# Side-chain swaps in an antibody Fv designed against HigB

The target was endoribonuclease HigB from Proteus vulgaris.

Target sequence: MIKSFKHKGLKLLFEKGVTSGVPAQDVDRINDRLQAIDTATEIGELNRQIYKLHPLKGDREGYWSITVRANWRITFQFINGDAYILNYEDYH

Starting Fv, numbered sequentially along each chain: VH: EVQLVQSGAEVKKPGASVKVSCKASGYNFTSYAIHWVRQAPGQGLEWIGGIVPLFGYAIYRRKFQGRVTMTADTSTSTVYMELSSLRSEDTAVYYCARLHKKLGNYWGQGTLVTVSS VL: DVQVTQSPSSLSASVGDRVTITCRSSQSDPDINLEDLLSWYLHKPGKAPQLLIYEASKRASGVPDRFSGSGSGTDFTLTISSLQPEDFATYYCMQYLSERLTFGQGTKVEIK

A model of the two together, with the target as the first chain:
Amino acid sequence: MIKSFKHKGLKLLFEKGVTSGVPAQDVDRINDRLQAIDTATEIGELNRQIYKLHPLKGDREGYWSITVRANWRITFQFINGDAYILNYEDYH
Amino acid sequence: EVQLVQSGAEVKKPGASVKVSCKASGYNFTSYAIHWVRQAPGQGLEWIGGIVPLFGYAIYRRKFQGRVTMTADTSTSTVYMELSSLRSEDTAVYYCARLHKKLGNYWGQGTLVTVSS
Amino acid sequence: DVQVTQSPSSLSASVGDRVTITCRSSQSDPDINLEDLLSWYLHKPGKAPQLLIYEASKRASGVPDRFSGSGSGTDFTLTISSLQPEDFATYYCMQYLSERLTFGQGTKVEIK
């Protein structure tokens, strides 16, 4: 279950269906990935080829990343079956 | 049913290494972290680190960084914890565990590692 | 790493006593409620640790209702309302944060 967000646009989209905080072209992909994150009980359920799931390193240790489009990704902590601190960010 | 079965007791000399195995069954091995926890005689529980087998992604307690390596073999559903440069204070019972608030906690039977000269 | 301080280190009690054990996490996070990630364990020599309480206040399956947990922020409490003979053991709080686990030092509950 998703428990918290860092990104305000993701929060508005997930909780209220408000799309103005994310790129319009990404809305359907973001919603797909948010639903997958919310329903997952284990991190491996997010291991779909189009998501390119991988852990982050260094000062982002403890975070996971899934790809939405091009260099854009959703990052989050996945702890004990829940997801925290969801962010939507550009990977250079 | 979920089971975690560990390798047998070990006796080592100071400066040696030990590699403890933990064979998992009854669930999707690659998707869940396996944690290693130890208890020295007369001491409390101490977390050593954890590994997600899917990526071989391990996080260690900073105290053990540089001395511990955790690996996973998906073909045998087995996780390994190797502790190097052993000292007498490393004498403990070592547990592997799959810890999940919704899906339950499962612990291995424990492996006694004795470090003596 | 998060540090977790547990108190007392040991106590002596009789069957039927009310027992209270406290736990404090050294770290908070503005985006995570620490109570979501705090657990209490019972541990007896020669046995695996047994989960008693998760999410600070929720009893694990099969745990008697004499065990209760409370707390918020960084301060947490385990209460045993009426101690039973099988409850003489060592108790640990555990904080799970950023994929790391931290156990408290433990509280040994002994027969008076």

All structures and binding outcomes here were predicted by a model, and none was measured in an experiment.

## Heavy-chain Leu54His with light-chain Glu99Ile

In the starting design, the first incumbent, heavy-chain Leu54 rested against HigB Asn47, while light-chain Glu99 touched HigB Gly62 and hydrogen-bonded to Trp64. Predicted binding was weaker with the two swaps, and both were dropped. The model could not place the variant reliably, so no contacts were available to explain the loss.

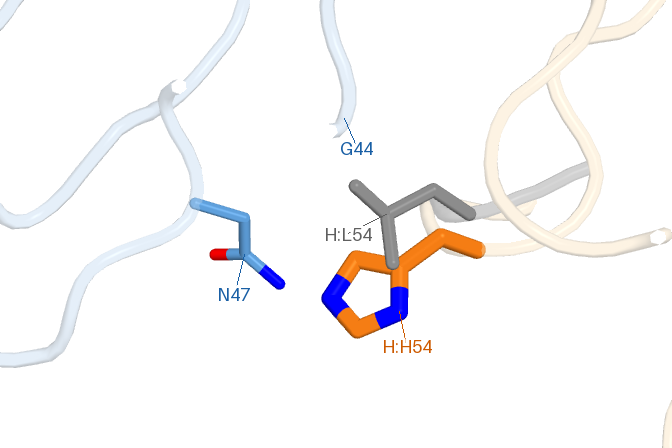
Heavy-chain Leu54His is shown with the old side chain in gray, the new one in orange and HigB Gly44 and Asn47 in blue. Here and below, any dashes link polar atoms that lie close in one sampled model; some don't hold up in repeat predictions, and the text doesn't count them.

## Light-chain Asp31Asn/Ile32Trp/Asp36Asn/Glu99His

Light-chain Asp31 bonded through its backbone to HigB Ser4 and touched Ile85. Light-chain Ile32 lay against HigB Tyr84 and Ile85, light-chain Asp36 grazed HigB Lys3 and Tyr84, and light-chain Glu99 met HigB Gly62 and Trp64.

The variant was inferior by the score and was discarded. Its binding geometry was uncertain. Tryptophan may have crowded the space that held isoleucine, but any of the swaps could have contributed.

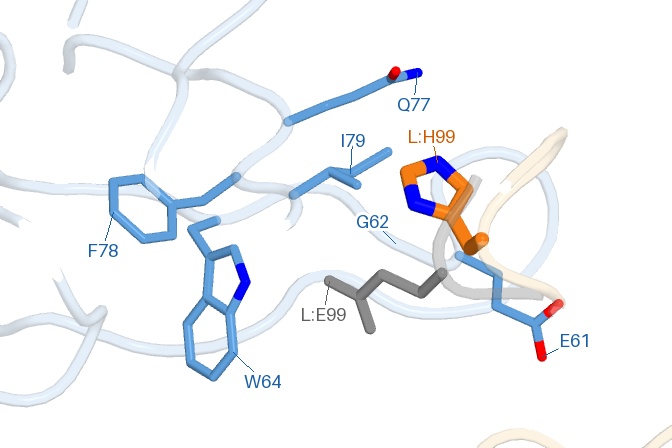
Light-chain Glu99His appears with HigB Gly62, Trp64, Gln77 and Phe78.

## Heavy-chain Ser31His with light-chain Asp31Met/Asp36Tyr/Leu37Met

Heavy-chain Ser31 hydrogen-bonded to HigB Glu42. In the light chain, Leu37 contacted HigB Ile79, and Asp31 and Asp36 sat as before. A large predicted loss followed, leaving the incumbent in place. No dependable complex emerged, so crowding by the larger side chains remained a conjecture.

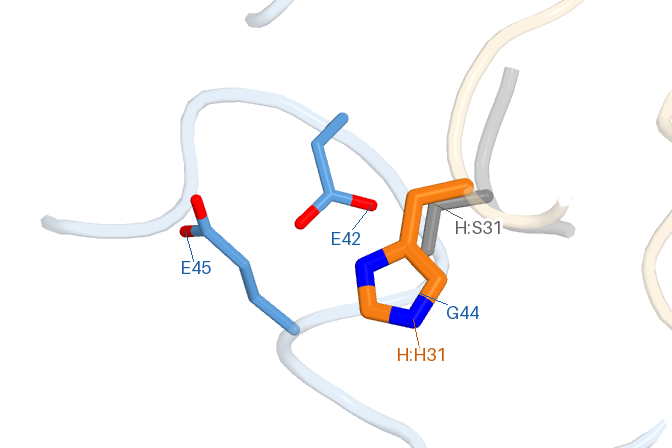
Heavy-chain Ser31His is drawn beside HigB Glu42, Gly44 and Glu45.

## Heavy-chain Ser31Asn/His100Leu with light-chain Asp31Tyr/Tyr96Val

Besides position 31 of each chain, this variant altered heavy-chain His100, which bonded to the backbone of HigB Thr41, and light-chain Tyr96, which covered HigB Ile79 and Asn80. Predicted affinity hardly moved, and the incumbent stayed.

Heavy-chain Asn31 kept the bond to HigB Glu42. Light-chain Tyr31 preserved the aspartate's contacts and also reached HigB Lys6, whereas heavy-chain Leu100 and light-chain Val96 scarcely met the target. Gains and losses may have cancelled.

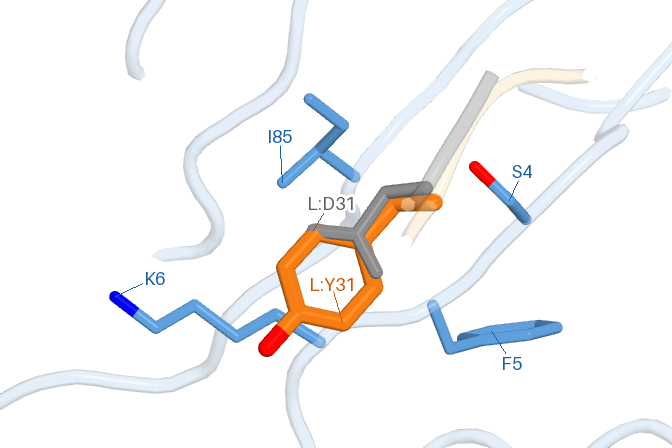
Light-chain Asp31Tyr is shown with HigB Ser4, Lys6 and Ile85.

## Heavy-chain Tyr57Ile/Lys101His

Heavy-chain Tyr57 lay on HigB Pro55 and Trp64 and bonded to the Gly62 backbone. Heavy-chain Lys101 engaged HigB Asn80 and formed a salt bridge with Asp82, but sat near the like charge of HigB Lys3. The swaps lowered predicted affinity and were not kept. Without a trustworthy structure, the loss could not be traced to particular contacts.

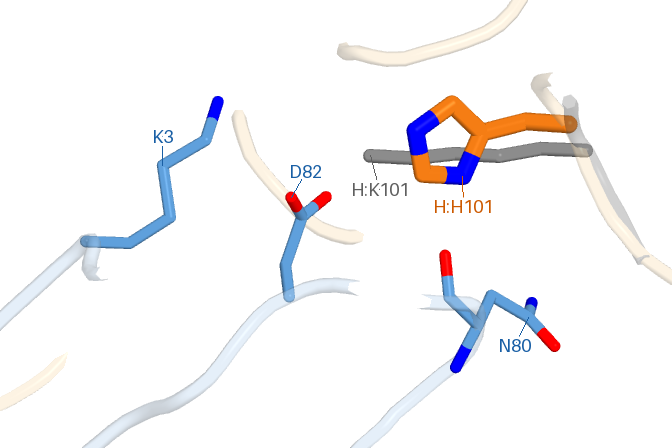
Heavy-chain Lys101His appears among HigB Lys3, Asn80 and Asp82.

## Heavy-chain Tyr57Met/Leu99Asp

The same tyrosine was replaced together with heavy-chain Leu99, which only brushed HigB Asn80. By the score, the variant was about level with the incumbent, which remained.

Heavy-chain Met57 lost the hydrogen bond but still fitted against HigB Pro55, Gly62 and Trp64, and heavy-chain Asp99 stayed peripheral. Nonpolar coverage of this patch may therefore have mattered more than the tyrosine hydroxyl.

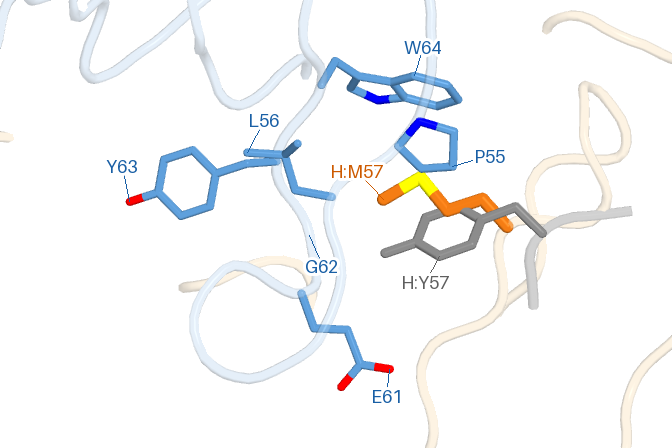
Heavy-chain Tyr57Met is drawn with HigB Pro55, Gly62 and Trp64.

## Heavy-chain Ser31Lys/Ala58Asn/Lys101Leu with light-chain Tyr96His

Heavy-chain Ser31 and Lys101 engaged HigB Glu42 and Asp82 respectively, heavy-chain Ala58 skimmed HigB Glu61, and light-chain Tyr96 covered HigB Ile79 and Asn80. There was no clear predicted gain or loss, and nothing was carried forward.

Heavy-chain Lys31 formed a salt bridge with HigB Glu42. Heavy-chain Leu101 gave up the bridge to HigB Asp82 but removed the charge beside HigB Lys3, which now paired with light-chain Glu55. These electrostatic changes plausibly offset one another.

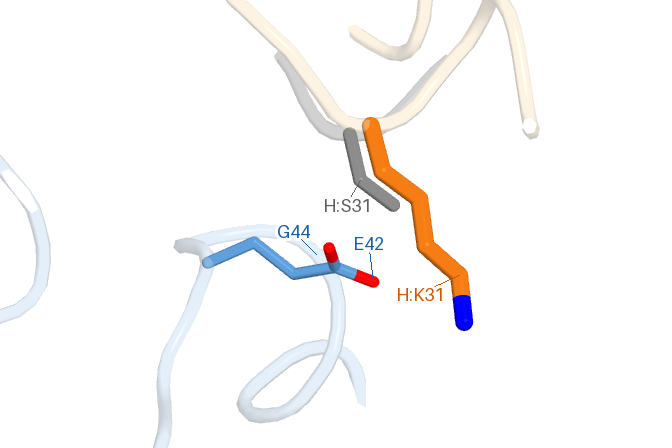
Heavy-chain Ser31Lys is shown beside HigB Glu42 and Gly44.

## Heavy-chain Ser31Asn/Tyr32Arg/Tyr57Asp/Leu99Asn

In the heavy chain, Ser31 and Tyr32 both bonded to HigB Glu42, Tyr57 covered HigB Pro55 and Trp64, and Leu99 was marginal. Predicted binding was far weaker, and the variant was set aside. The model found no reliable arrangement. Burying aspartate against proline and tryptophan would probably be costly, although that swap was not tested alone.

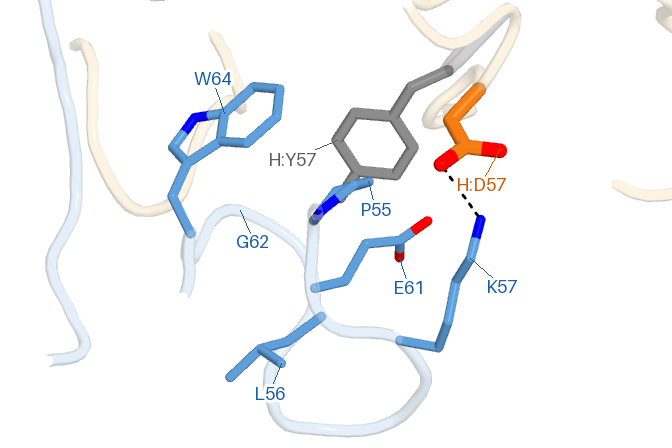
Heavy-chain Tyr57Asp appears with HigB Pro55, Glu61 and Trp64.

## Heavy-chain Lys102Arg with light-chain Asp31Tyr

Heavy-chain Lys102 had no lasting contact with the target, and light-chain Asp31 met HigB Ser4 and Ile85. The pair brought a large predicted gain, and the variant became the incumbent.

Heavy-chain Arg102 formed a salt bridge with HigB Asp82 and bonded to the Gly81 backbone, a double role suited to its broad guanidinium group. Light-chain Tyr31 again added contact with HigB Lys6. Its earlier appearance in a neutral variant hinted that the arginine mattered, but neither swap was isolated.

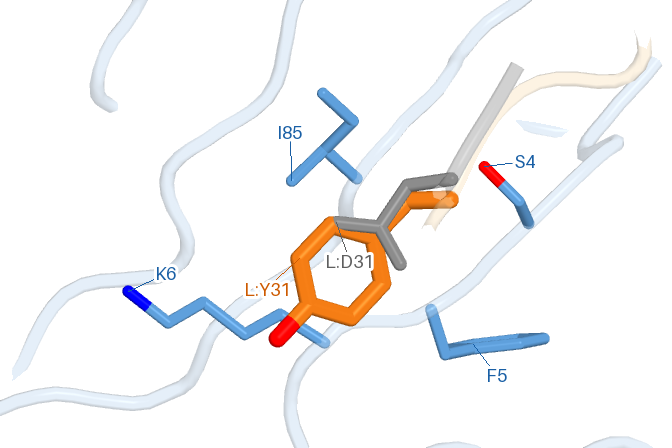
Light-chain Asp31Tyr is drawn with HigB Ser4, Phe5, Lys6 and Ile85.

## Heavy-chain Lys101Asn

Heavy-chain Lys101 now contacted HigB Asn80, Asp82 and Tyr84, still close to HigB Lys3. Predicted affinity was higher with asparagine, and the swap was kept.

Heavy-chain Asn101 hydrogen-bonded to HigB Asp82 and paired backbone to backbone with Asn80. With heavy-chain Arg102 already supplying a countercharge for HigB Asp82, a neutral polar residue probably preserved bonding while relieving repulsion from HigB Lys3.

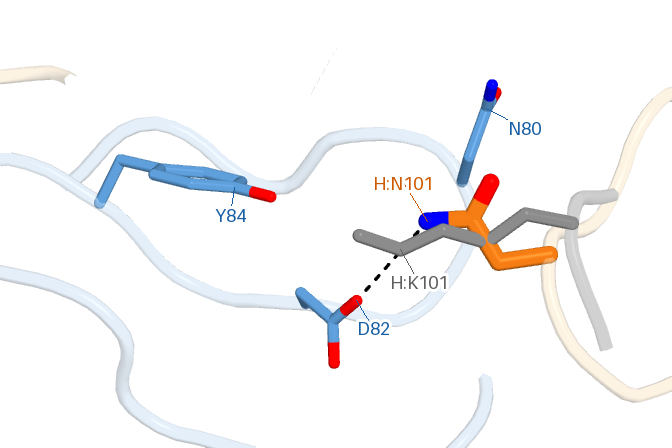
Heavy-chain Lys101Asn is shown with HigB Asn80, Asp82 and Tyr84.

## Heavy-chain Asn101Ser with light-chain Glu99Gln

The new asparagine, bonded to HigB Asn80 and Asp82, was exchanged along with light-chain Glu99, which by now touched HigB Gly62 and bonded to Gln77. The variant was slightly inferior by the score, so the incumbent held.

Heavy-chain Ser101 retained both partners, and light-chain Gln99 bonded to the backbone of HigB Gly62 and Phe78. A salt bridge between light-chain Glu55 and HigB Lys3 disappeared, but the contacts did not clearly explain the small decline.

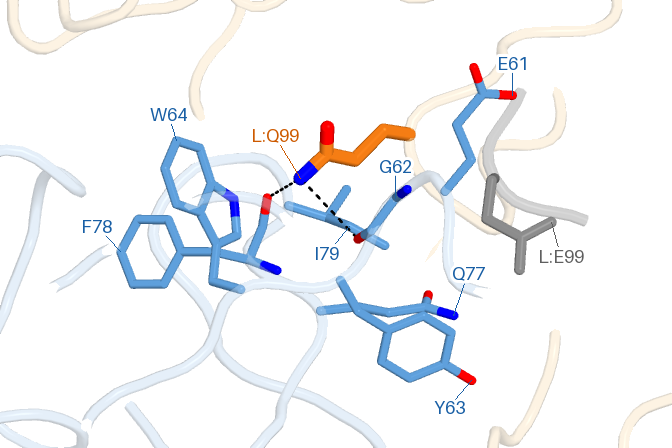
Light-chain Glu99Gln appears beside HigB Gly62, Gln77 and Phe78.

## Heavy-chain Ser31Gly/Leu99Gln with light-chain Tyr96Asn/Leu97Gly

Heavy-chain Ser31 bonded to HigB Glu42, and light-chain Tyr96 now engaged HigB Gln77 and Ile79. The two leucines made little or no contact. Predicted binding was stronger, and all four swaps entered the incumbent.

Heavy-chain Gly31 paired backbone to backbone with HigB Ile43, and light-chain Asn96 bonded to HigB Asn80. Heavy-chain Gln99 and light-chain Gly97 only grazed the target, but the unchanged light-chain Ser98 settled against HigB Gly62 and Gln77. Smaller residues may have let the loops approach more closely, though no single swap could be credited.

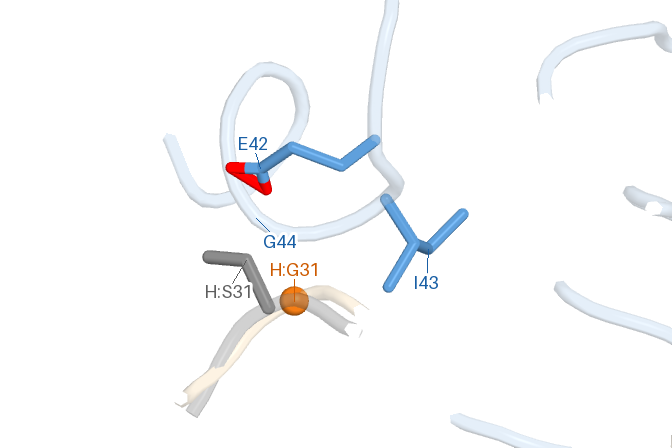
Heavy-chain Ser31Gly is drawn with HigB Glu42, Ile43 and Gly44.

## Heavy-chain His100Arg

Heavy-chain His100 bonded to the HigB Thr41 backbone and leaned on Asn80 and Gly81. Arginine left predicted affinity essentially unchanged and was not adopted. It reproduced the contacts with HigB Thr41 and Asn80, apparently doing much the same job.

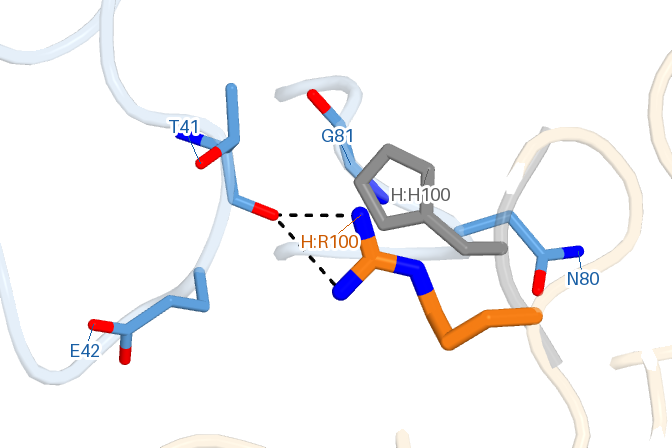
Heavy-chain His100Arg is shown with HigB Thr41, Asn80 and Gly81.

## Heavy-chain Asn28Ser with light-chain Glu99Leu

In the incumbent, heavy-chain Asn28 bonded to HigB Glu42, while light-chain Glu99 only skirted HigB Trp64 and Phe78. This variant was superior by the score and took over.

Neither new residue held a steady contact, so the interface did not account for the predicted gain. Removing a poorly paired carboxylate may have lowered the cost of shedding water on binding.

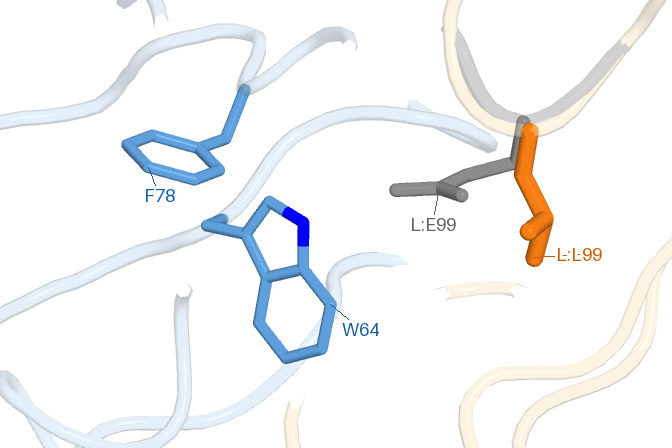
Light-chain Glu99Leu appears with HigB Trp64 and Phe78.

## Heavy-chain His100Thr

Heavy-chain His100 still met HigB Thr41, Asn80 and Gly81. With threonine, predicted binding was about the same, and histidine was retained. The bond to HigB Thr41 vanished, but heavy-chain Leu103 came to rest on that residue, and heavy-chain Gln99 and Arg102 bonded to HigB Asn80. The neighbors seemed to compensate.

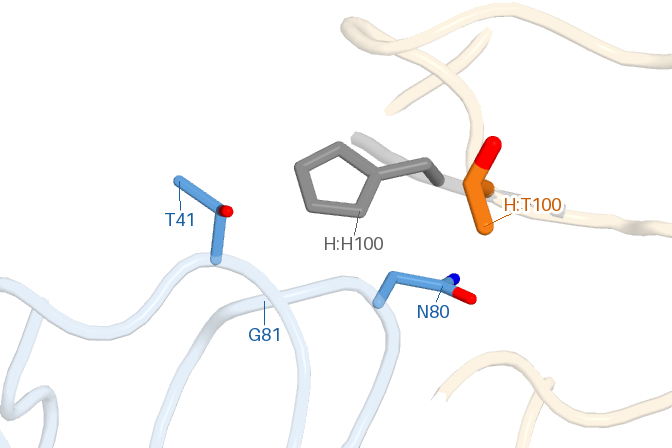
Heavy-chain His100Thr is drawn beside HigB Thr41, Asn80 and Gly81.

## Heavy-chain Asn28Ser/Ser31Gly/Leu99Gln/Lys101Asn/Lys102Arg with light-chain Asp31Tyr/Tyr96Asn/Leu97Gly/Glu99Leu

This combination ranked best overall, with a confidently modelled interface and far stronger predicted binding than the start.

Its sequence: VH: EVQLVQSGAEVKKPGASVKVSCKASGYSFTGYAIHWVRQAPGQGLEWIGGIVPLFGYAIYRRKFQGRVTMTADTSTSTVYMELSSLRSEDTAVYYCARQHNRLGNYWGQGTLVTVSS VL: DVQVTQSPSSLSASVGDRVTITCRSSQSDPYINLEDLLSWYLHKPGKAPQLLIYEASKRASGVPDRFSGSGSGTDFTLTISSLQPEDFATYYCMQNGSLRLTFGQGTKVEIK

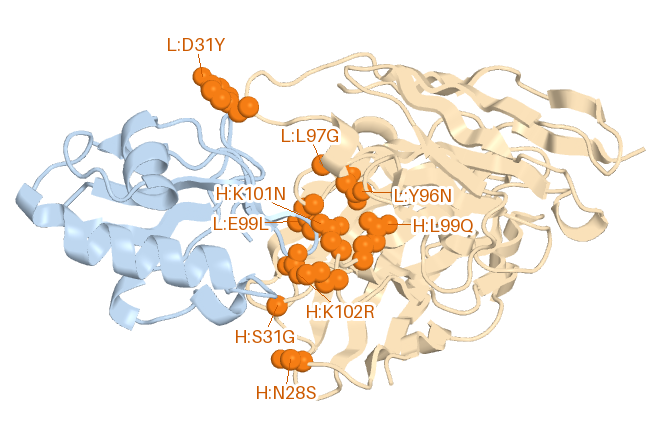
The whole final complex shows HigB in pale blue and the Fv in pale orange, with side chains that differ from the start as orange spheres.

## What the predictions favored

Around HigB Asn80, Gly81 and Asp82, the predictions favored a polar network with carefully placed charge: arginine at heavy-chain 102, and neutral asparagine at heavy-chain 101 and light-chain 96. Heavy-chain 100 was permissive, accepting histidine, arginine or threonine.

Aromatic and aliphatic side chains carried the nonpolar contacts. Heavy-chain Val52, Phe55 and Tyr57 covered the HigB patch of Leu53, Pro55 and Trp64, while light-chain Tyr31, Ile32 and Leu37 covered HigB Ile79, Tyr84 and Ile85. The best design also used glycine at heavy-chain 31 for backbone pairing with HigB Ile43, and kept a salt bridge, never varied, between light-chain Arg100 and HigB Glu61.

The clearest thing to avoid was lysine at heavy-chain 101, near HigB Lys3, once heavy-chain Arg102 was present. Aspartate or isoleucine at heavy-chain 57 and bulky aromatics at light-chain 32 or 36 accompanied predicted losses, though always alongside other swaps. Added hydrogen bonds alone did not reliably raise predicted affinity.